The binder covers a highly charged patch on a DUF7726 domain-containing protein from the fungal group Pleosporineae. A short loop with a proline in the middle runs between two lysine-rich helical stretches, and another helix alongside displays both acidic and basic side chains. The binder is a nanobody of 116 residues. Every structure and every effect on binding described here is a computer prediction, and none has been measured.

Target sequence: MLGIKTIPAAKKVATATGKDVVPKVDDIKLAGEEDDAVEVYDTCDEIRRKINAFLKKPGVTAAAFCRAISASHHKTPKKISSTQLSAFRSKKGPYAGNTSAVFYGSYVYFEKLRIKEGKPKSKKRQEMEKIHGVRGGVVTDHLMETFICFGNERPSMDSFGRLTIHKK

Starting nanobody: EVQLVESGGGLVQAGGSLRLSCAASGSISSDDFMGWYRQAPGKQRVVVASIESDGSAKYSNSVKGRFTISRDNAKNTVYLQMNSLKPEDTAVYYCWLLDSSDSDYWGQGTQVTVSS

The two are predicted to dock like this:
Amino acid sequence: MLGIKTIPAAKKVATATGKDVVPKVDDIKLAGEEDDAVEVYDTCDEIRRKINAFLKKPGVTAAAFCRAISASHHKTPKKISSTQLSAFRSKKGPYAGNTSAVFYGSYVYFEKLRIKEGKPKSKKRQEMEKIHGVRGGVVTDHLMETFICFGNERPSMDSFGRLTIHKK
Amino acid sequence: EVQLVESGGGLVQAGGSLRLSCAASGSISSDDFMGWYRQAPGKQRVVVASIESDGSAKYSNSVKGRFTISRDNAKNTVYLQMNSLKPEDTAVYYCWLLDSSDSDYWGQGTQVTVSS
Repeated sequence: MLGIKTIPAAKKVATATGKDVVPKVDDIKLAGEEDDAVEVYDTCDEIRRKINAFLKKPGVTAAAFCRAISASHHKTPKKISSTQLSAFRSKKGPYAGNTSAVFYGSYVYFEKLRIKEGKPKSKKRQEMEKIHGVRGGVVTDHLMETFICFGNERPSMDSFGRLTIHKK
Repeated sequence: EVQLVESGGGLVQAGGSLRLSCAASGSISSDDFMGWYRQAPGKQRVVVASIESDGSAKYSNSVKGRFTISRDNAKNTVYLQMNSLKPEDTAVYYCWLLDSSDSDYWGQGTQVTVSS
């Protein structure tokens, strides 16, 4: 009897398989998800920050995360690869990667996780809703337009993805 | 940066009480949420209670009427009074802070075990 119990110690060490530490969120439904049209209220840089933090959790694998965010797409099936994930993570800028399936899929996954865990909307999230709400969220279906300014003007982009044009 | 230090966990018989404390240090603001989450073995971490700086509190349905969250803003400390404890309350309890920039901070966790 006692010799059979050498396995329990290994079970304690080996319980984190990636699947077990990437929570399922399919019991949470979001408005617009059936049409892949959930309104997005994070910048691409914020989603990169959240992805980086999530992947640092013990036992989380890129493959398991890619499967979870692929499942966030309902109308057009996606099979997101670790290469697509890496390509998104390597960019910088509030809208850099905004048309990527990684961006939309990750936002939907993290938003469902927030709701499932009962987390409130932070002040930054509330401000993102205020800034982007009139347009139905951060754009995901086309690249951001090139900005055209007069020679005495300079554009700037803040961390919320808000454009400000300054005069010299 | 925020650091959270929990205390007060332990073993208690069903029907008993425990009080958890969590001291926050670092860059704390009145816009921050504080609270308690718990994670039972093999289950997802879920909210128990949250509280804003003005004292507005929310509770999960499973703990309403039994648990009370409170906050001492002068000490940046949050408390969870847990009464009428049940075996299903057995979990690791985590202190949590959500800052105004959408960043989460977590304590190390404290084990609460409720025996029948």

Residues are numbered sequentially along each chain, without an antibody numbering scheme. Substitutions are always in the binder, and each design is built from the best design so far and compared with it.

Problem: What does S100P/D104T, in the CDR3 loop, do to the starting nanobody?

Solution: Predicted affinity falls sharply, and the pair is dropped. In the starting complex, binder S100 rests against target K123 and makes a backbone-to-backbone hydrogen bond with K124, while binder D104 forms a salt bridge with target K119. Proline restricts the backbone and lacks an amide hydrogen, and threonine has no charge to offer a lysine. Either could be responsible, but the variant cannot be placed reliably on the target.

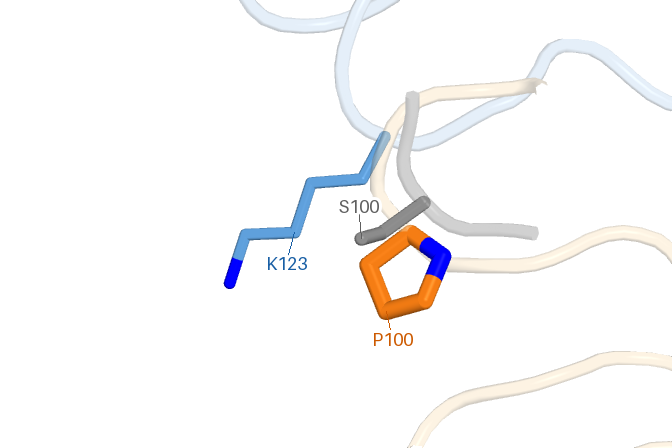
S100P laid onto the earlier pose beside target K123, with the old side chain gray, the new one orange and the target's residues blue. Only one of the repeated predictions is pictured each time, with dashes for its possible hydrogen bonds; only those that persist from model to model count as bonds in the text.

Problem: How does W96V/D102Q, also in CDR3, compare with the start?

Solution: The modelled interface deteriorates badly, so the start is kept. Binder W96 lies against target P120. Binder D102 forms a salt bridge with target K50, hydrogen-bonds to S122 and uses its backbone to bond to R49, although it also sits near the like charges of D42 and E46. No dependable complex emerges for the variant. Valine offers the proline much less surface and glutamine cannot form the salt bridge, so both are plausible culprits.

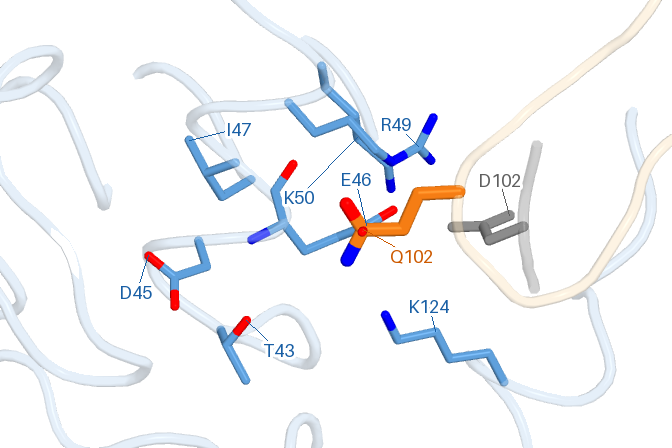
D102Q laid onto the earlier pose, among target residues including E46, R49 and K50.

Problem: What happens when D102N/S103D moves a negative charge one step along CDR3?

Solution: The change is expected to reduce affinity and is not kept. Binder N102 escapes the repulsion from target D42 and E46 and hydrogen-bonds to E46, but gives up the K50 salt bridge and the hydrogen bond to S122. At binder position 103, serine's hydrogen bond with target R49 becomes a salt bridge. Elsewhere, binder V47 loses its contact with target E117. The gains apparently fail to cover the losses, which suggests that an acid can be worthwhile at 102 despite its acidic neighbours.

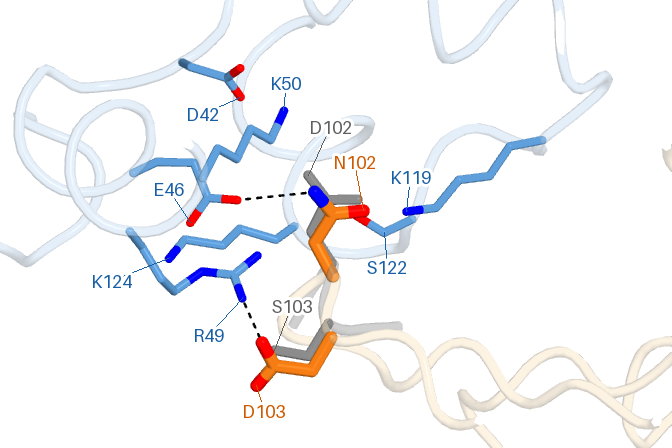
D102N/S103D with target residues including E46, R49, K50 and S122.

Problem: What is the effect of S100R/S101N at adjacent CDR3 positions?

Solution: The modelled interaction gets stronger, and this becomes the best design so far. Binder R100 keeps the contact with target K123 and the backbone hydrogen bond with K124. Binder N101, like the serine before it, only grazes target E46, R49 and K124. The nanobody settles into a somewhat different position, but the contacts of these residues do not explain the gain.

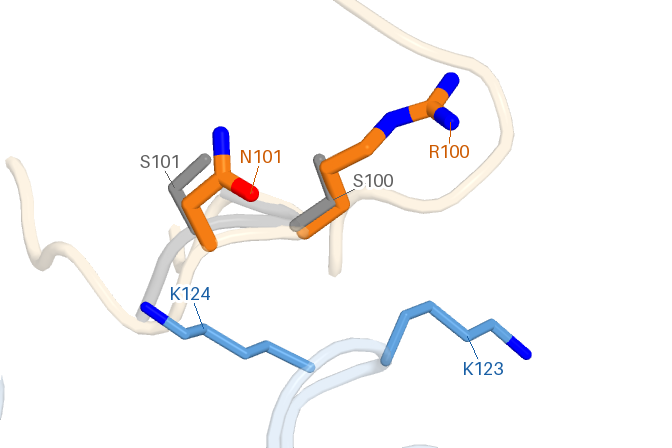
S100R/S101N near target K123 and K124, with the old binder laid onto the new pose.

Problem: With R100 and N101 in place, how does L98S/D102Q in CDR3 fare?

Solution: It is expected to hurt binding severely and is discarded. Binder L98 had nestled against target P120 and S122, and D102 had paired with target K50. The variant's placement is too uncertain to read new contacts from. A small polar serine probably covers the proline poorly, but D102Q has also appeared in another heavy loss, so the leucine's share is unknown.

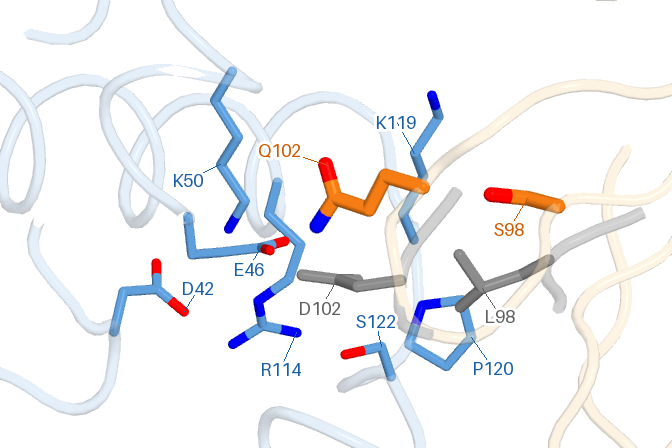
L98S/D102Q with target residues including K50, P120 and S122.

Problem: What follows from combining D32N in CDR1 with S103M in CDR3?

Solution: Predicted affinity rises, and both substitutions are carried forward. Binder position 32 has no consistent contact with the target before or after. At binder position 103, methionine lies against target R49, where serine had made a hydrogen bond. Arginine has a hydrocarbon stem and a flat head that a flexible nonpolar side chain can cover, which may account for the gain. However, the pose also moves and D32N removes a charge, so methionine cannot take sole credit.

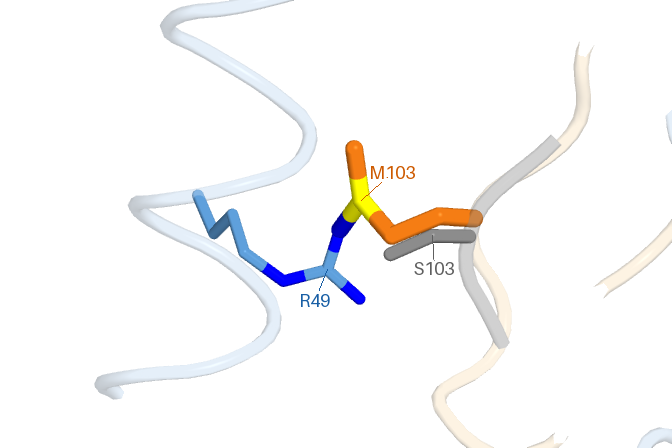
S103M beside target R49.

Problem: How does the updated CDR3 respond to D99G/D104H?

Solution: The modelled interaction gets much weaker, and neither substitution stays. Binder D99 only brushed target S122, whereas D104 held the salt bridge to target K119. The variant finds no convincing position on the target. Histidine is mostly neutral and would be a poor partner for the lysine, and glycine may also loosen the loop.

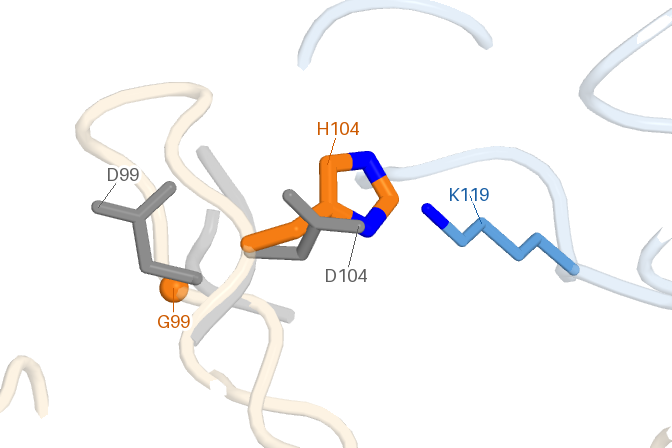
D99G/D104H laid onto the earlier pose near target K119.

Problem: What does D31S in CDR1 do together with L98R in CDR3?

Solution: A large drop in affinity is predicted, so the best design so far stands. Binder D31 had leaned on target K123, and L98 on target P120 and S122. How the variant would sit is unresolved. Arginine brings a positive charge to a loop already rich in lysines, while serine removes a negative one. Both L98S and L98R give up a nonpolar side chain, hinting that this site favors one, though neither is tested alone.

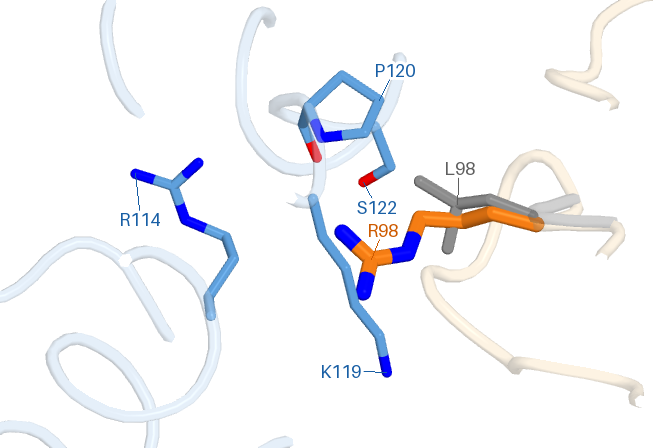
L98R laid onto the earlier pose, with target R114, K119, P120 and S122.

Problem: What is the result of F33Y in CDR1 with D104L in CDR3?

Solution: The pair is expected to reduce affinity greatly and is set aside. Binder F33 had rested on target P120, and D104 had paired with target K119. The prediction offers no trustworthy arrangement for the variant. Tyrosine retains the aromatic ring, whereas leucine abolishes the charge, so D104L is the likelier cause. This design says little about tyrosine itself.

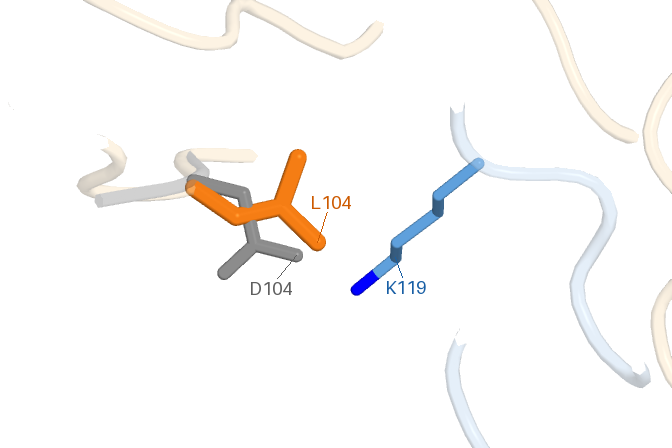
D104L laid onto the earlier pose beside target K119.

Problem: How do the aspartate replacements D31E/D104Q, in CDR1 and CDR3, affect the design?

Solution: Predicted affinity falls steeply, and both aspartates are retained. The variant again lacks a well-defined complex. Glutamate preserves the charge that binder D31 holds against target K123, although it is longer. Glutamine at binder position 104 could hydrogen-bond to target K119 but cannot form a salt bridge, suggesting that polarity alone is insufficient there.

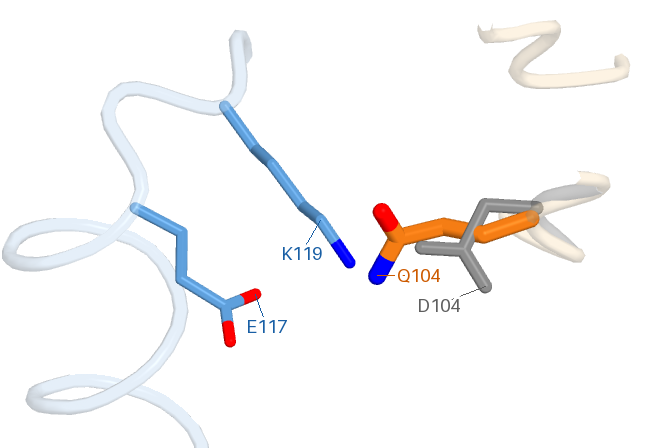
D31E/D104Q, shown at position 104 and laid onto the earlier pose, with target E117 and K119.

Problem: What happens with the shorter CDR3 side chains of R100T/N101A?

Solution: The modelled interface deteriorates, so R100 and N101 remain. In the best design so far, binder R100 now reaches target E127 to form a salt bridge, and the backbone of binder N101 hydrogen-bonds to target R49. T100 keeps the K123 contact and the K124 backbone bond but loses the salt bridge, and A101 only skims the surface. Binder Y37 also loses a hydrogen bond to the backbone of target E117, while binder E52 gains a salt bridge with target K123. Arginine's reach and charge may be useful here, but several contacts change at once.

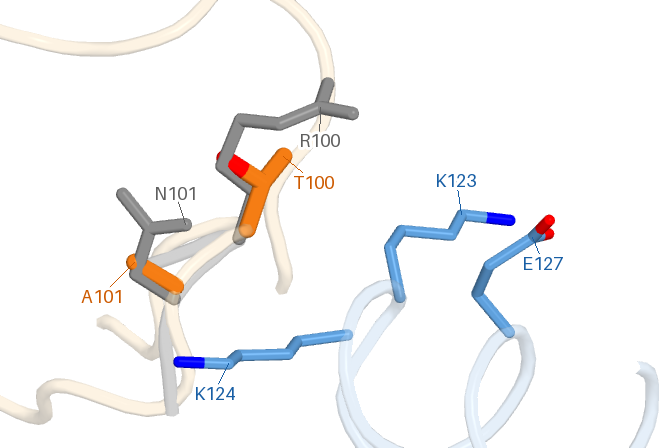
R100T/N101A with target K123, K124 and E127.

Problem: How does F33V in CDR1 perform alongside M103N in CDR3?

Solution: The modelled interaction becomes far weaker, and the pair is rejected. Binder V33 still touches target P120, and binder N103 hydrogen-bonds to target R49 in place of methionine's nonpolar contact. The binder also changes position. Valine presumably covers less of the proline than a ring does. At 103, serine, aspartate and asparagine all make polar contacts with R49, yet each belongs to the lower-ranked design in its comparison, consistent with a preference for nonpolar contact.

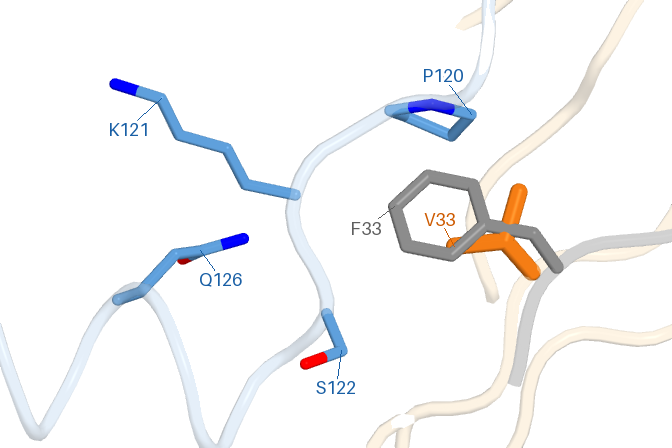
F33V with target P120, K121, S122 and Q126.

Problem: What is the effect of R100K/D104G in CDR3?

Solution: It is expected to hurt binding a great deal and is not adopted. Binder R100 and D104 had formed salt bridges with target E127 and K119, respectively, and the variant cannot be positioned with any certainty. Lysine keeps the positive charge, while glycine removes the side chain altogether. Losing D104 is therefore the more likely explanation.

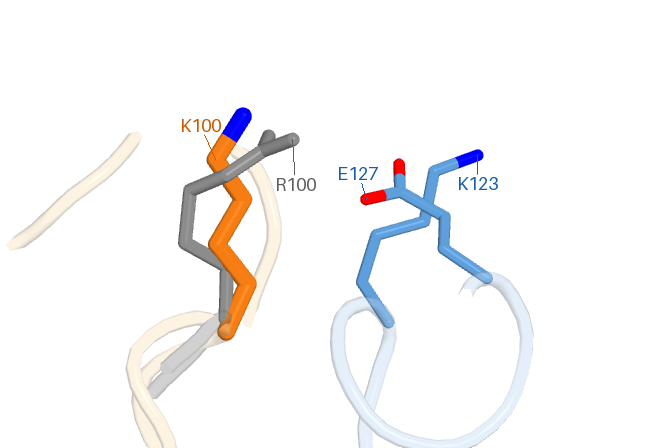
R100K laid onto the earlier pose, with target K123 and E127.

Problem: What comes of F33W in CDR1 with S50V in CDR2?

Solution: The pair is expected to enhance affinity and becomes the best design so far. Binder W33 stays against target P120 and adds a hydrogen bond to the backbone of target K121. Unlike phenylalanine, tryptophan has a ring NH to donate. Binder V50 now also touches P120, where serine had no lasting contact, and binder E52 gains a hydrogen bond to target Q126. Enclosing the proline more fully probably helps, though the two contributions cannot be separated.

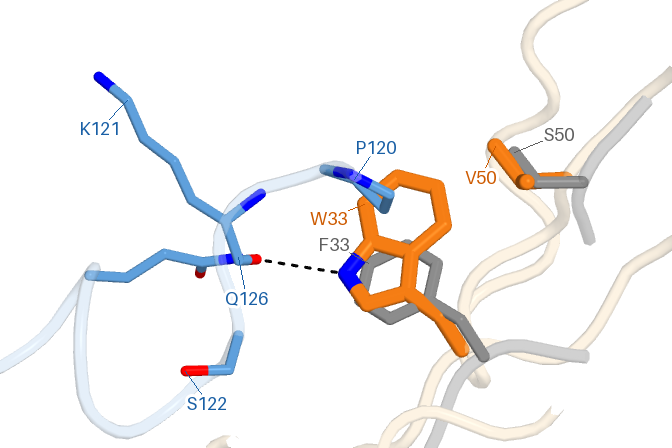
F33W/S50V with target P120, K121, S122 and Q126.

Problem: With W33 and V50 present, what does R100K/D104Q do in CDR3?

Solution: Predicted affinity drops heavily, and the substitutions are dropped too. No reliable complex is obtained once the binder's salt-bridge partners for target E127 and K119 are replaced. Both substitutions have appeared in other large losses, but neutralizing position 104 is the feature shared with the most of them. The added contacts around target P120 apparently cannot compensate.

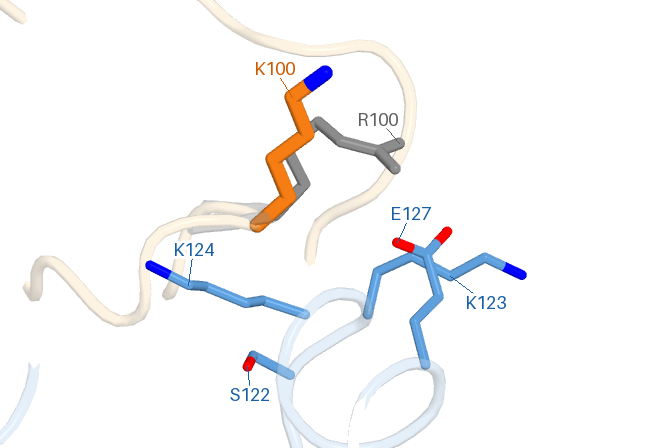
R100K laid onto the earlier pose, with target S122, K123, K124 and E127.

The best design overall carries D32N/F33W/S50V/S100R/S101N/S103M. Its interface is predicted with confidence and is expected to be much stronger than that of the start.

Final nanobody: EVQLVESGGGLVQAGGSLRLSCAASGSISSDNWMGWYRQAPGKQRVVVAVIESDGSAKYSNSVKGRFTISRDNAKNTVYLQMNSLKPEDTAVYYCWLLDRNDMDYWGQGTQVTVSS

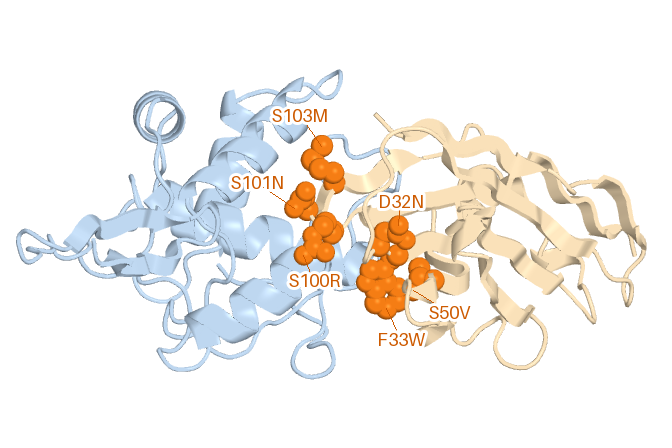
The whole final complex, with the target pale blue, the binder pale orange and the side chains that differ from the start as orange spheres.

The predictions favor a binder that surrounds target P120 with aromatic and nonpolar side chains, here W33, V50, W96 and L98. Hydrogen bonds to the target's backbone hold the same stretch: binder Y37 to E117, W33 to K121, and the backbone of position 100 to K124.

Around this core, they favor matched charges. Binder D104 pairs with target K119, D102 with K50 and R100 with E127, while binder D31 lies against target K123. Target R49 appears better served by methionine at binder position 103 than by a short polar side chain.

The clearest thing to avoid is losing the acid at binder position 104, since every design that replaces it shows a large predicted loss. Neutralizing 102, shrinking 33 or 96, and making 98 polar or charged also accompany losses. Because all substitutions come in pairs, these preferences remain inferences from the overall pattern.